Interviewer: What surface does this minibinder cover on its target, a BppU N-terminal domain-containing protein?

The target is: MANYEDIVIKQGTDVAIELELINADGSKKDLTNHSVSAMMKRRYQDSANDPMTQAFNSVVVTPPTDGIVTLSLTNTQTDALTTRGRYLYDVELSYTDSAGNSIISRVVEGQIEVSPSVTK

The starting binder is: QRLSYVWRIRLQPVRRDGDGEPEPRYELTLIVRGESESVSRSIDVPLSERAAARRELVRFMDEVVRANQ

Here is the predicted structure of the unmutated complex.
């Protein structure tokens, strides 16, 4: 079950998004042996090669038992987002279960408003 | 000066000791980092008010940017 989170990013700036993932019982989600990926797009069907599609630099923060992930974009990456307005994004966790299956879950989704820059 | 931004999003645990279904708390923090100093603001609201919290922190962001001129 994904939480819905809307975020604002200013074009041409460094940005990070720190998410604390909580289980239904209130405990921190254990991210041991998990990896995280996140991407933003103008439209759901756009390819990874679209000029306005951007993968986040994403990591599980140490220790993984704290349930924290960080998504980031450098100022160069945010500067490349020249179409103003709202972008779709989501955050997925993955891990390999004991049977060797790749398990992927979407933990956050939402929209990102990219605020344009006139400088630079 | 160049500014950078950290959005921090935390859900607070729901307590089980009430008769109703209490609404989870939503803590939203914006940290604006400059070259020599940082400023931040945090808002803790019921989850249903998260859009208002975001709007207020965007206003804070814009005020910091303006003051950075």
């Amino acid at each position: 079950m994904a939480n819905y989170e809307d975020i604002v990013i200013k074009q041409g700036t460094d940005v990070a998004i720190e998410l604390e993932l909580i289980n239904a019982d209130g405990s921190k989600k254990d991210l041991t042996n998990h990896s995280v990926s996140a991407m933003m797009k103008r439209r759901y069907q756009d390819s990874a090669n679209d000029p306005m599609t951007q993968a986040f630099n994403s990591v599980v923060v140490t220790p993984p038992t704290d349930g924290i992930v960080t998504l980031s974009l450098t100022n160069t990456q945010t500067d490349a987002l020249t179409t103003r307005g709202r972008y779709l994004y989501d955050v997925e966790l993955s891990y390999t279960d004991s049977a060797g299956n790749s398990i992927i879950s979407r933990v956050v989704e939402g929209q990102i408003e990219v605020s344009p820059s006139v400088t630079k | 000066q160049r500014l950078s931004y950290v959005w921090r999003i935390r859900l607070q645990p729901v307590r089980r000791d009430g008769d109703g279904e209490p609404e989870p708390r939503y803590e939203l923090t914006l940290i604006v980092r400059g070259e020599s100093e940082s400023v931040s603001r945090s808002i803790d609201v019921p989850l249903s008010e998260r859009a208002a919290a975001r709007r207020e922190l965007v206003r804070f962001m814009d005020e910091v940017v303006r003051a950075n001129q």

Designer: It covers an exposed strand edge and the neighbouring N-terminal segment. The binder's first strand pairs with the target backbone from Asp14 to Glu20, while its helix lies over target Asp6, Val8 and Lys10. All structures and outcomes here are inferred from computed predictions, not measured. Each design builds on the best so far, the template.

Interviewer: What happens with Arg2Val, Ile9Trp, Met61Trp and Val65Lys?

Designer: Arg2 hydrogen-bonds to target Gly12, Ile9 rests on target Glu5 and Leu19, and Met61 and Val65 contact target Lys10. This design is expected to be a far weaker binder. It cannot be placed reliably, so its contacts offer no explanation.

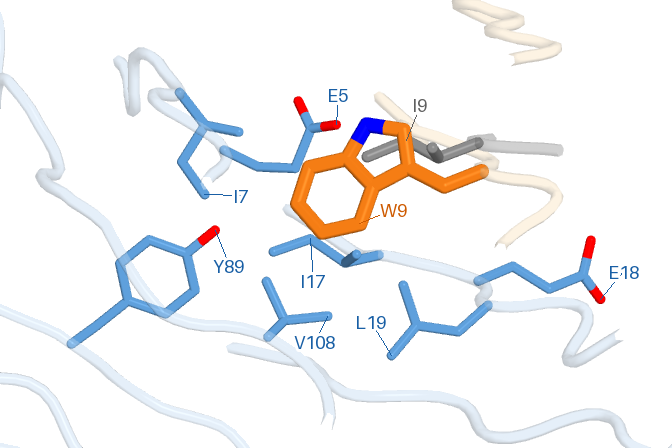
Ile9Trp near target Glu5, Ile7 and Leu19, with the old side chain gray, the new one orange and target residues blue. In every panel, a dashed line is a polar contact in that particular model; the text goes by what most predictions agree on, which may be fewer bonds.

Interviewer: And Trp7Thr with Ile9Lys?

Designer: Trp7 touches target Ile7 and bonds to the Val8 backbone, next to binder Ile9. A much weaker binder is expected. Strand pairing survives and Lys9 forms a salt bridge with target Glu5, but Thr7 loses tryptophan's other contacts, probably leaving nonpolar surface uncovered.

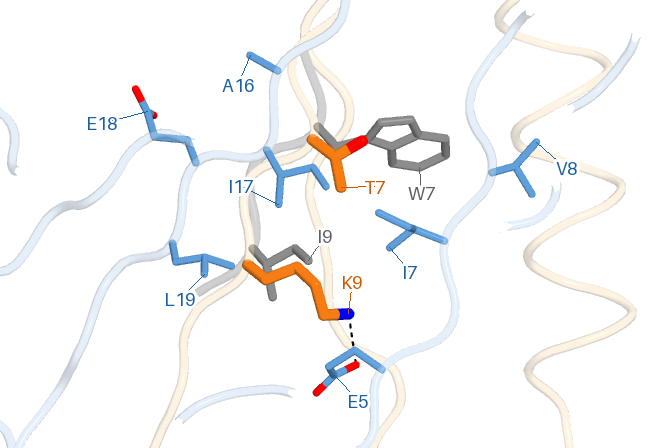
Ile9Lys and Trp7Thr beside target Glu5, Ile7, Val8 and Leu19.

Interviewer: What about Leu3Glu and Val58Phe?

Designer: Leu3 grazes target Thr13 and Asp14, and Val58 sits on target Val8. The prediction is a weaker binder. Glu3 gains a backbone bond and Phe58 still meets Val8, but binder Met61 leaves target Lys10. Perhaps the larger ring displaces the helix.

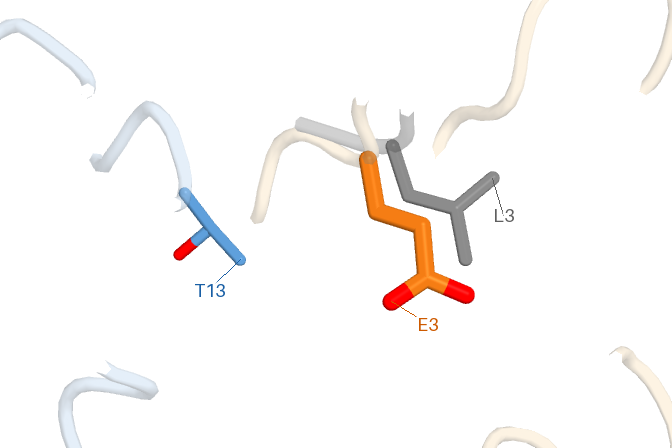
Leu3Glu beside target Thr13.

Interviewer: Pro13Leu, Arg15Pro and Arg41Lys?

Designer: Pro13 touches target Gly26, while neither arginine has a lasting contact. This is expected to be a stronger binder, and it becomes the template. Leu13 makes backbone bonds with target Ile22 and Ala24 and touches Lys29, while Pro15 meets target Ala24. Replacing proline frees a backbone NH, which plausibly helps extend the pairing.

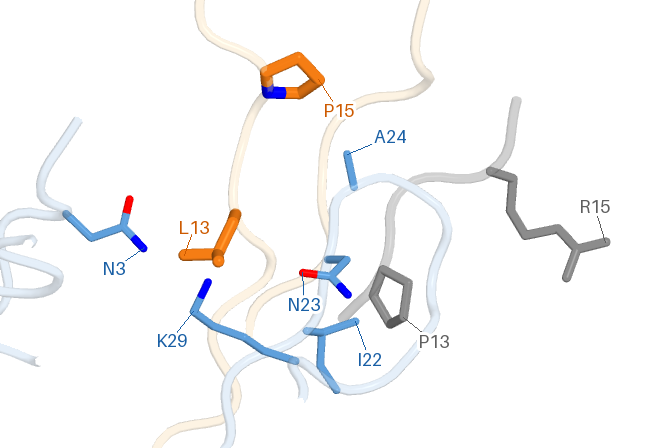
Pro13Leu and Arg15Pro near target Ile22, Ala24 and Lys29, with the old binder overlaid on the new pose.

Interviewer: How do Ile9Leu and Arg16Gln fare?

Designer: Ile9 lies against target Leu19, and Arg16 brushes target Met1. Together the edits give an expected weaker binder. Leu9 keeps the pairing and even adds target Glu5, so the contacts don't explain it well.

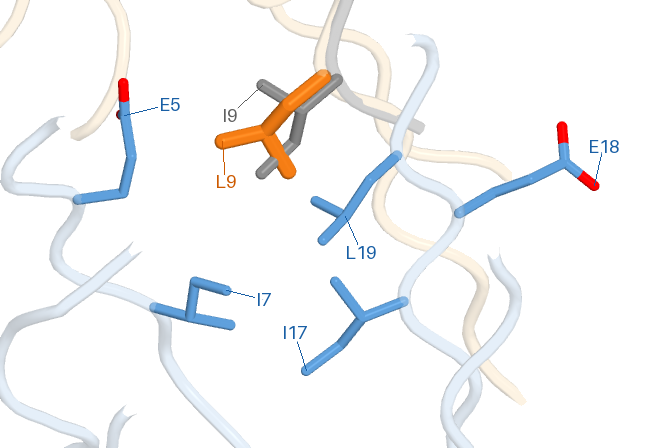
Ile9Leu among target Glu5, Ile7, Ile17 and Leu19.

Interviewer: And Val14Asp with Val65Ala?

Designer: Neither valine holds a contact in this template. The design is expected to bind more strongly, so both edits carry forward. Asp14 only skims target Met1 and Ala24, and Ala65 skims target Lys10, leaving the cause unclear.

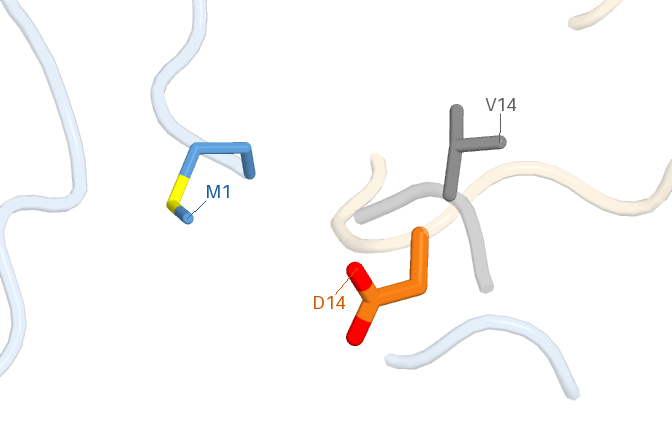
Val14Asp near target Met1.

Interviewer: What of Leu3Phe, Arg10Ala, Leu13Met and Arg16Leu?

Designer: Leu3 grazes target Thr13, Arg10 covers target Glu20 and Ile22, Leu13 meets target Leu21 and Lys29, and Arg16 bonds to target Ala24. A weaker binder is predicted. Met13 reaches target Val107, but Ala10 covers little and the bonds to Ala24 disappear, losses that may outweigh the gain.

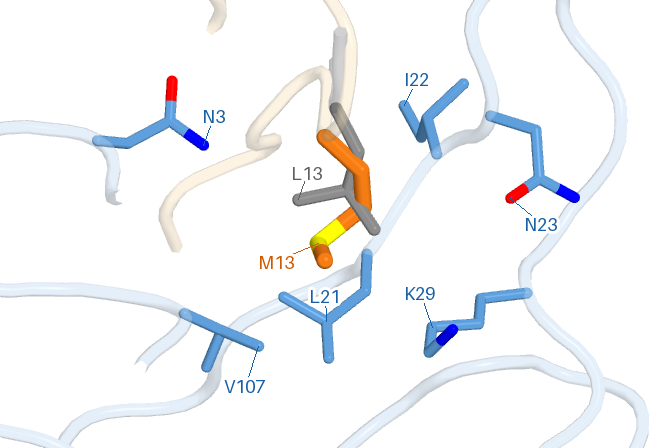
Leu13Met among target Leu21, Ile22, Lys29 and Val107.

Interviewer: Gln12Pro and Gly34Ser?

Designer: Gln12 bonds to the target's Ala24 backbone, and Gly34 has no regular partner. Expected binding is about the same, so the template stays. Pro12 makes a backbone bond to target Asn3, possibly an even trade.

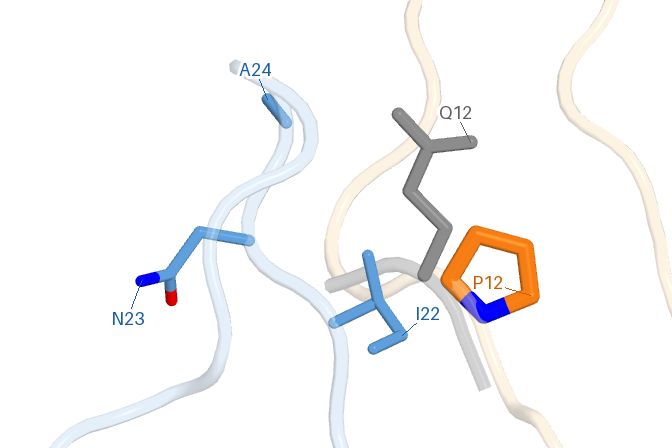
Gln12Pro beside target Ile22, Asn23 and Ala24.

Interviewer: What about Arg8Gln, Arg10Ser, Leu11Asn and Arg50Tyr?

Designer: Arg8 forms a salt bridge with target Glu18, and Arg10 covers target Glu20 and Ile22. Leu11 contacts target Asn3, Glu5 and Leu21, and Arg50 bonds to target Tyr4. This is expected to be a far weaker binder. Gln8, Ser10 and Asn11 all make hydrogen bonds, but the salt bridge goes, as does binder Tyr26's bond to target Glu5. Removing three positive charges probably suits this acidic surface poorly.

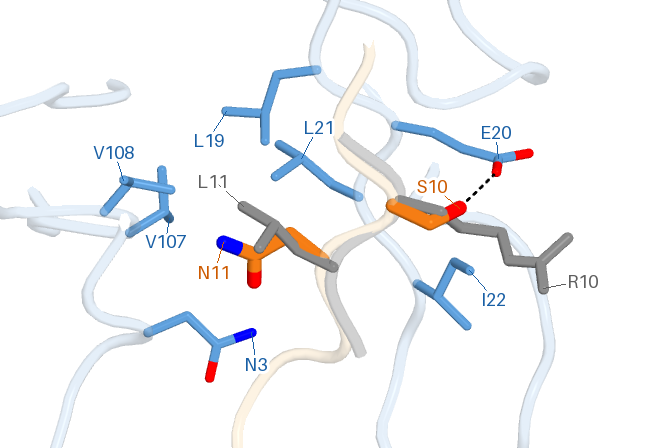
Leu11Asn and Arg10Ser near target Asn3, Leu19, Glu20 and Ile22.

Interviewer: And Asp14Glu, Gly20Asp and Ile43Val?

Designer: Only Asp14 reaches the target, lightly, at Met1 and Ala24. Predicted binding is essentially unchanged, and the template stands. Glu14 grazes target Ala24 and the others stay unengaged, which likely explains it.

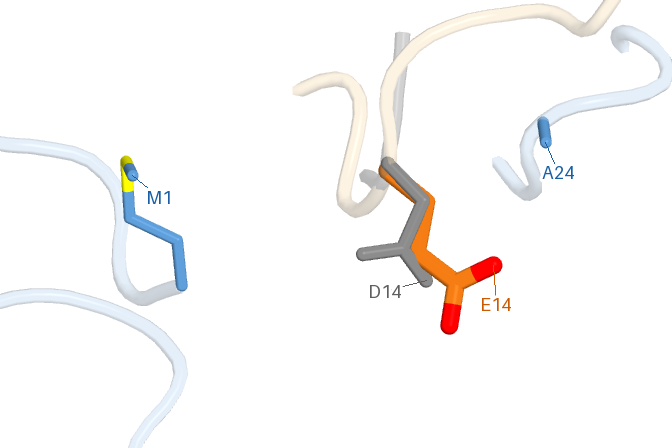
Asp14Glu near target Met1 and Ala24.

Interviewer: Tyr5Asp with Arg10Lys?

Designer: Tyr5 lies against target Lys10 and Thr13, and binder Arg10 against target Glu20 and Ile22. The expectation is a much weaker binder. The new lysine keeps those contacts and Asp5 forms a salt bridge with target Lys10, but binder Met61 loses its packing. A charge pair seems a poor substitute for the ring.

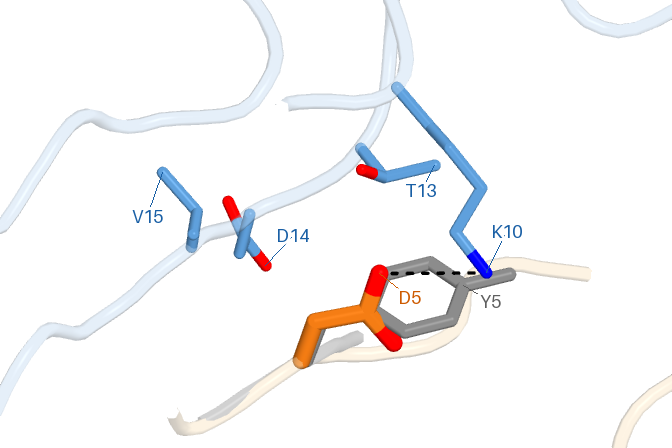
Tyr5Asp beside target Lys10 and Thr13.

Interviewer: How about Leu13Lys, Arg50Asn and Asp62Glu?

Designer: Leu13 touches target Leu21 and Lys29, Arg50 bonds to target Tyr4, and Asp62 pairs with target Lys10. The design is expected to bind about equally well and isn't kept. Asn50 and Glu62 disengage, while Lys13 retains the backbone bond to target Ile22, suggesting that this bond matters more than the side chain.

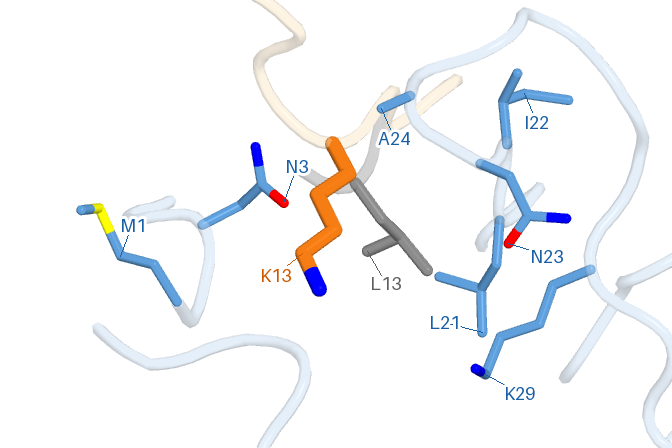
Leu13Lys near target Leu21, Ile22, Ala24 and Lys29.

Interviewer: Gln12Pro, Arg16Pro, Glu37Gly and Ile43Ala?

Designer: Gln12 and Arg16 bond to target Ala24, and the other two lack stable contacts. A stronger binder is expected, and this becomes the template. The new residues hardly meet the target, but binder Leu11 gains target Val108, and Leu13 gains target Asn3 and Ile22. The prolines may stiffen the loop favorably, though Gln12Pro brought no gain alongside Gly34Ser.

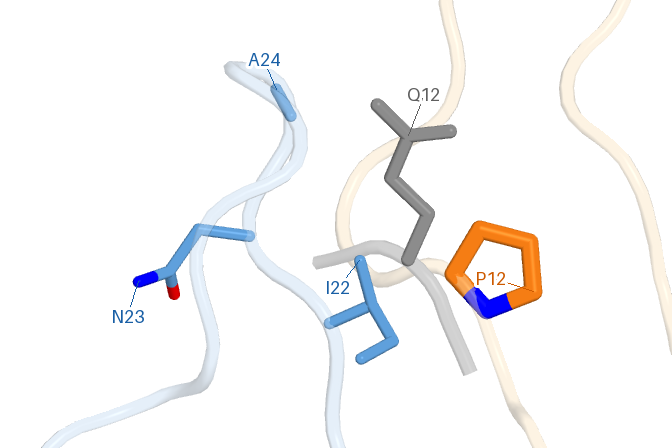
Gln12Pro near target Ile22, Asn23 and Ala24.

Interviewer: What about Leu3Tyr, Arg10Phe, Leu11Trp and Ala65Glu?

Designer: Leu3 and Ala65 make glancing contacts, Arg10 forms a salt bridge with target Glu20, and Leu11 touches target Val108. This one is predicted to be a weaker binder. Trp11 adds contacts and Glu65 pairs with target Lys10, but the Glu20 bridge disappears, along with binder Arg54's bridge to target Glu5. Those losses may dominate.

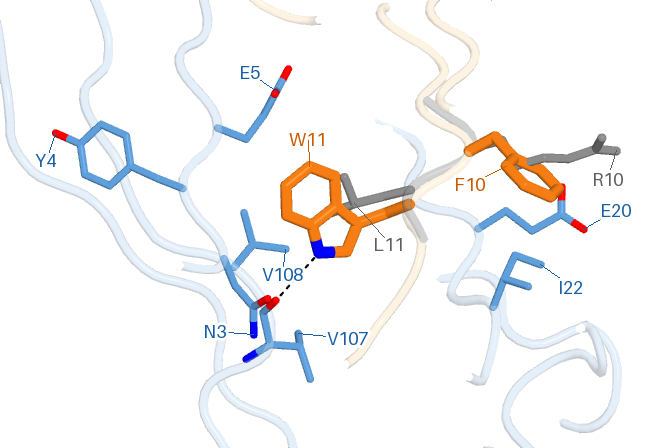
Leu11Trp and Arg10Phe among target Glu5, Glu20, Ile22 and Val108.

Interviewer: And Tyr5Asn, Leu11Met and Asp17Val?

Designer: Tyr5 covers target Lys10 and Thr13, Leu11 meets target Val108, and Asp17 brushes target Met1. Expected binding is far weaker. Met11 keeps Val108, but Asn5 retains only backbone bonds, and the helix loses its salt bridges to target Glu5. The missing ring is a likely contributor.

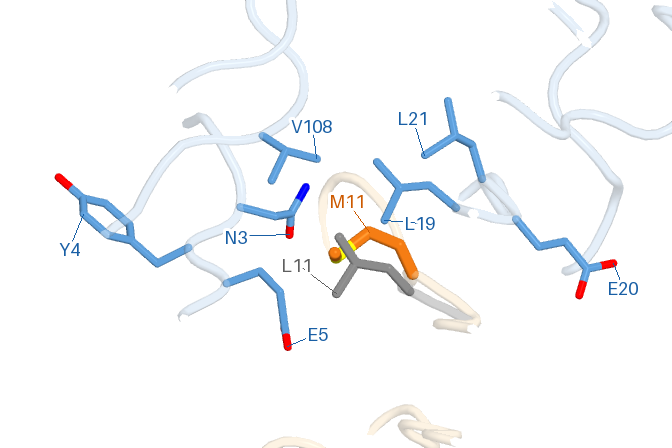
Leu11Met near target Glu5, Leu21 and Val108.

Interviewer: Tyr5Ala, Leu13Gln, Asp14Lys and Met61Leu?

Designer: Tyr5 and Met61 both lean on target Lys10, Leu13 nestles among target Asn3, Leu21, Ile22 and Val107, and Asp14 bonds to target Asn3. The design is expected to be a much weaker binder. Ala5 loses the ring's packing, Gln13 shifts to target Asn23 and Ala24, Lys14 disengages, and Leu61 keeps only Lys10. Several losses probably add up.

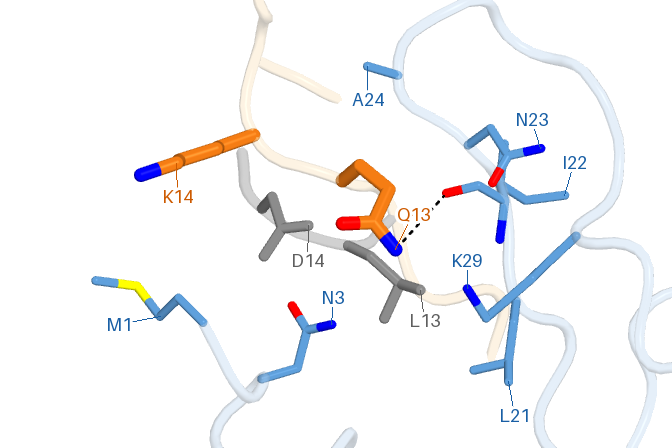
Leu13Gln and Asp14Lys near target Asn3, Ile22, Asn23 and Ala24.

Interviewer: Which design is best overall?

Designer: The one carrying Gln12Pro, Pro13Leu, Val14Asp, Arg15Pro, Arg16Pro, Glu37Gly, Arg41Lys, Ile43Ala and Val65Ala. Its interface is confidently modelled, and it is expected to be a far stronger binder than the start.

Its sequence is: QRLSYVWRIRLPLDPPDGDGEPEPRYELTLIVRGESGSVSKSADVPLSERAAARRELVRFMDEVARANQ

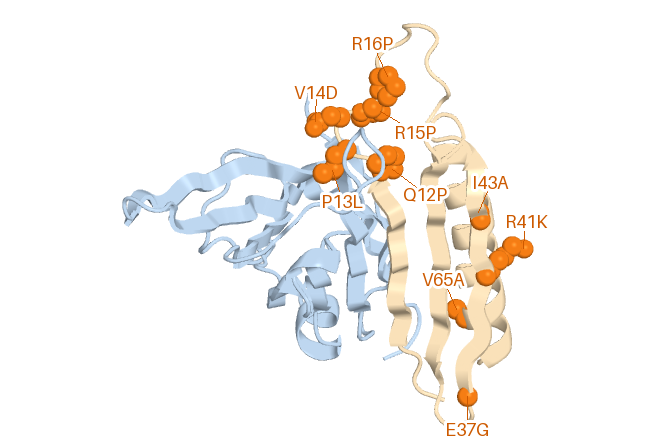
The final complex, with the target pale blue, the binder pale orange and side chains that differ from the start as orange spheres.

Interviewer: So what does this target want from a binder?

Designer: The predictions favor a strand paired along target Asp14 to Ile22. On the binder, they favor aromatic Tyr5 and Trp7, aliphatic Ile9 and Leu11, and Arg8 and Arg10 facing target Glu18 and Glu20. Beyond that comes a proline-rich loop with a free backbone NH at position 13. The helix sets Val58 and Met61 against target Val8, and arginines near target Glu5.

Because the edits came in groups, each preference is an inference. Still, the predictions argue against removing the aromatic rings, replacing the strand's arginines, or changing the shape of Ile9 and Leu11, even when the substitute adds a contact or a salt bridge.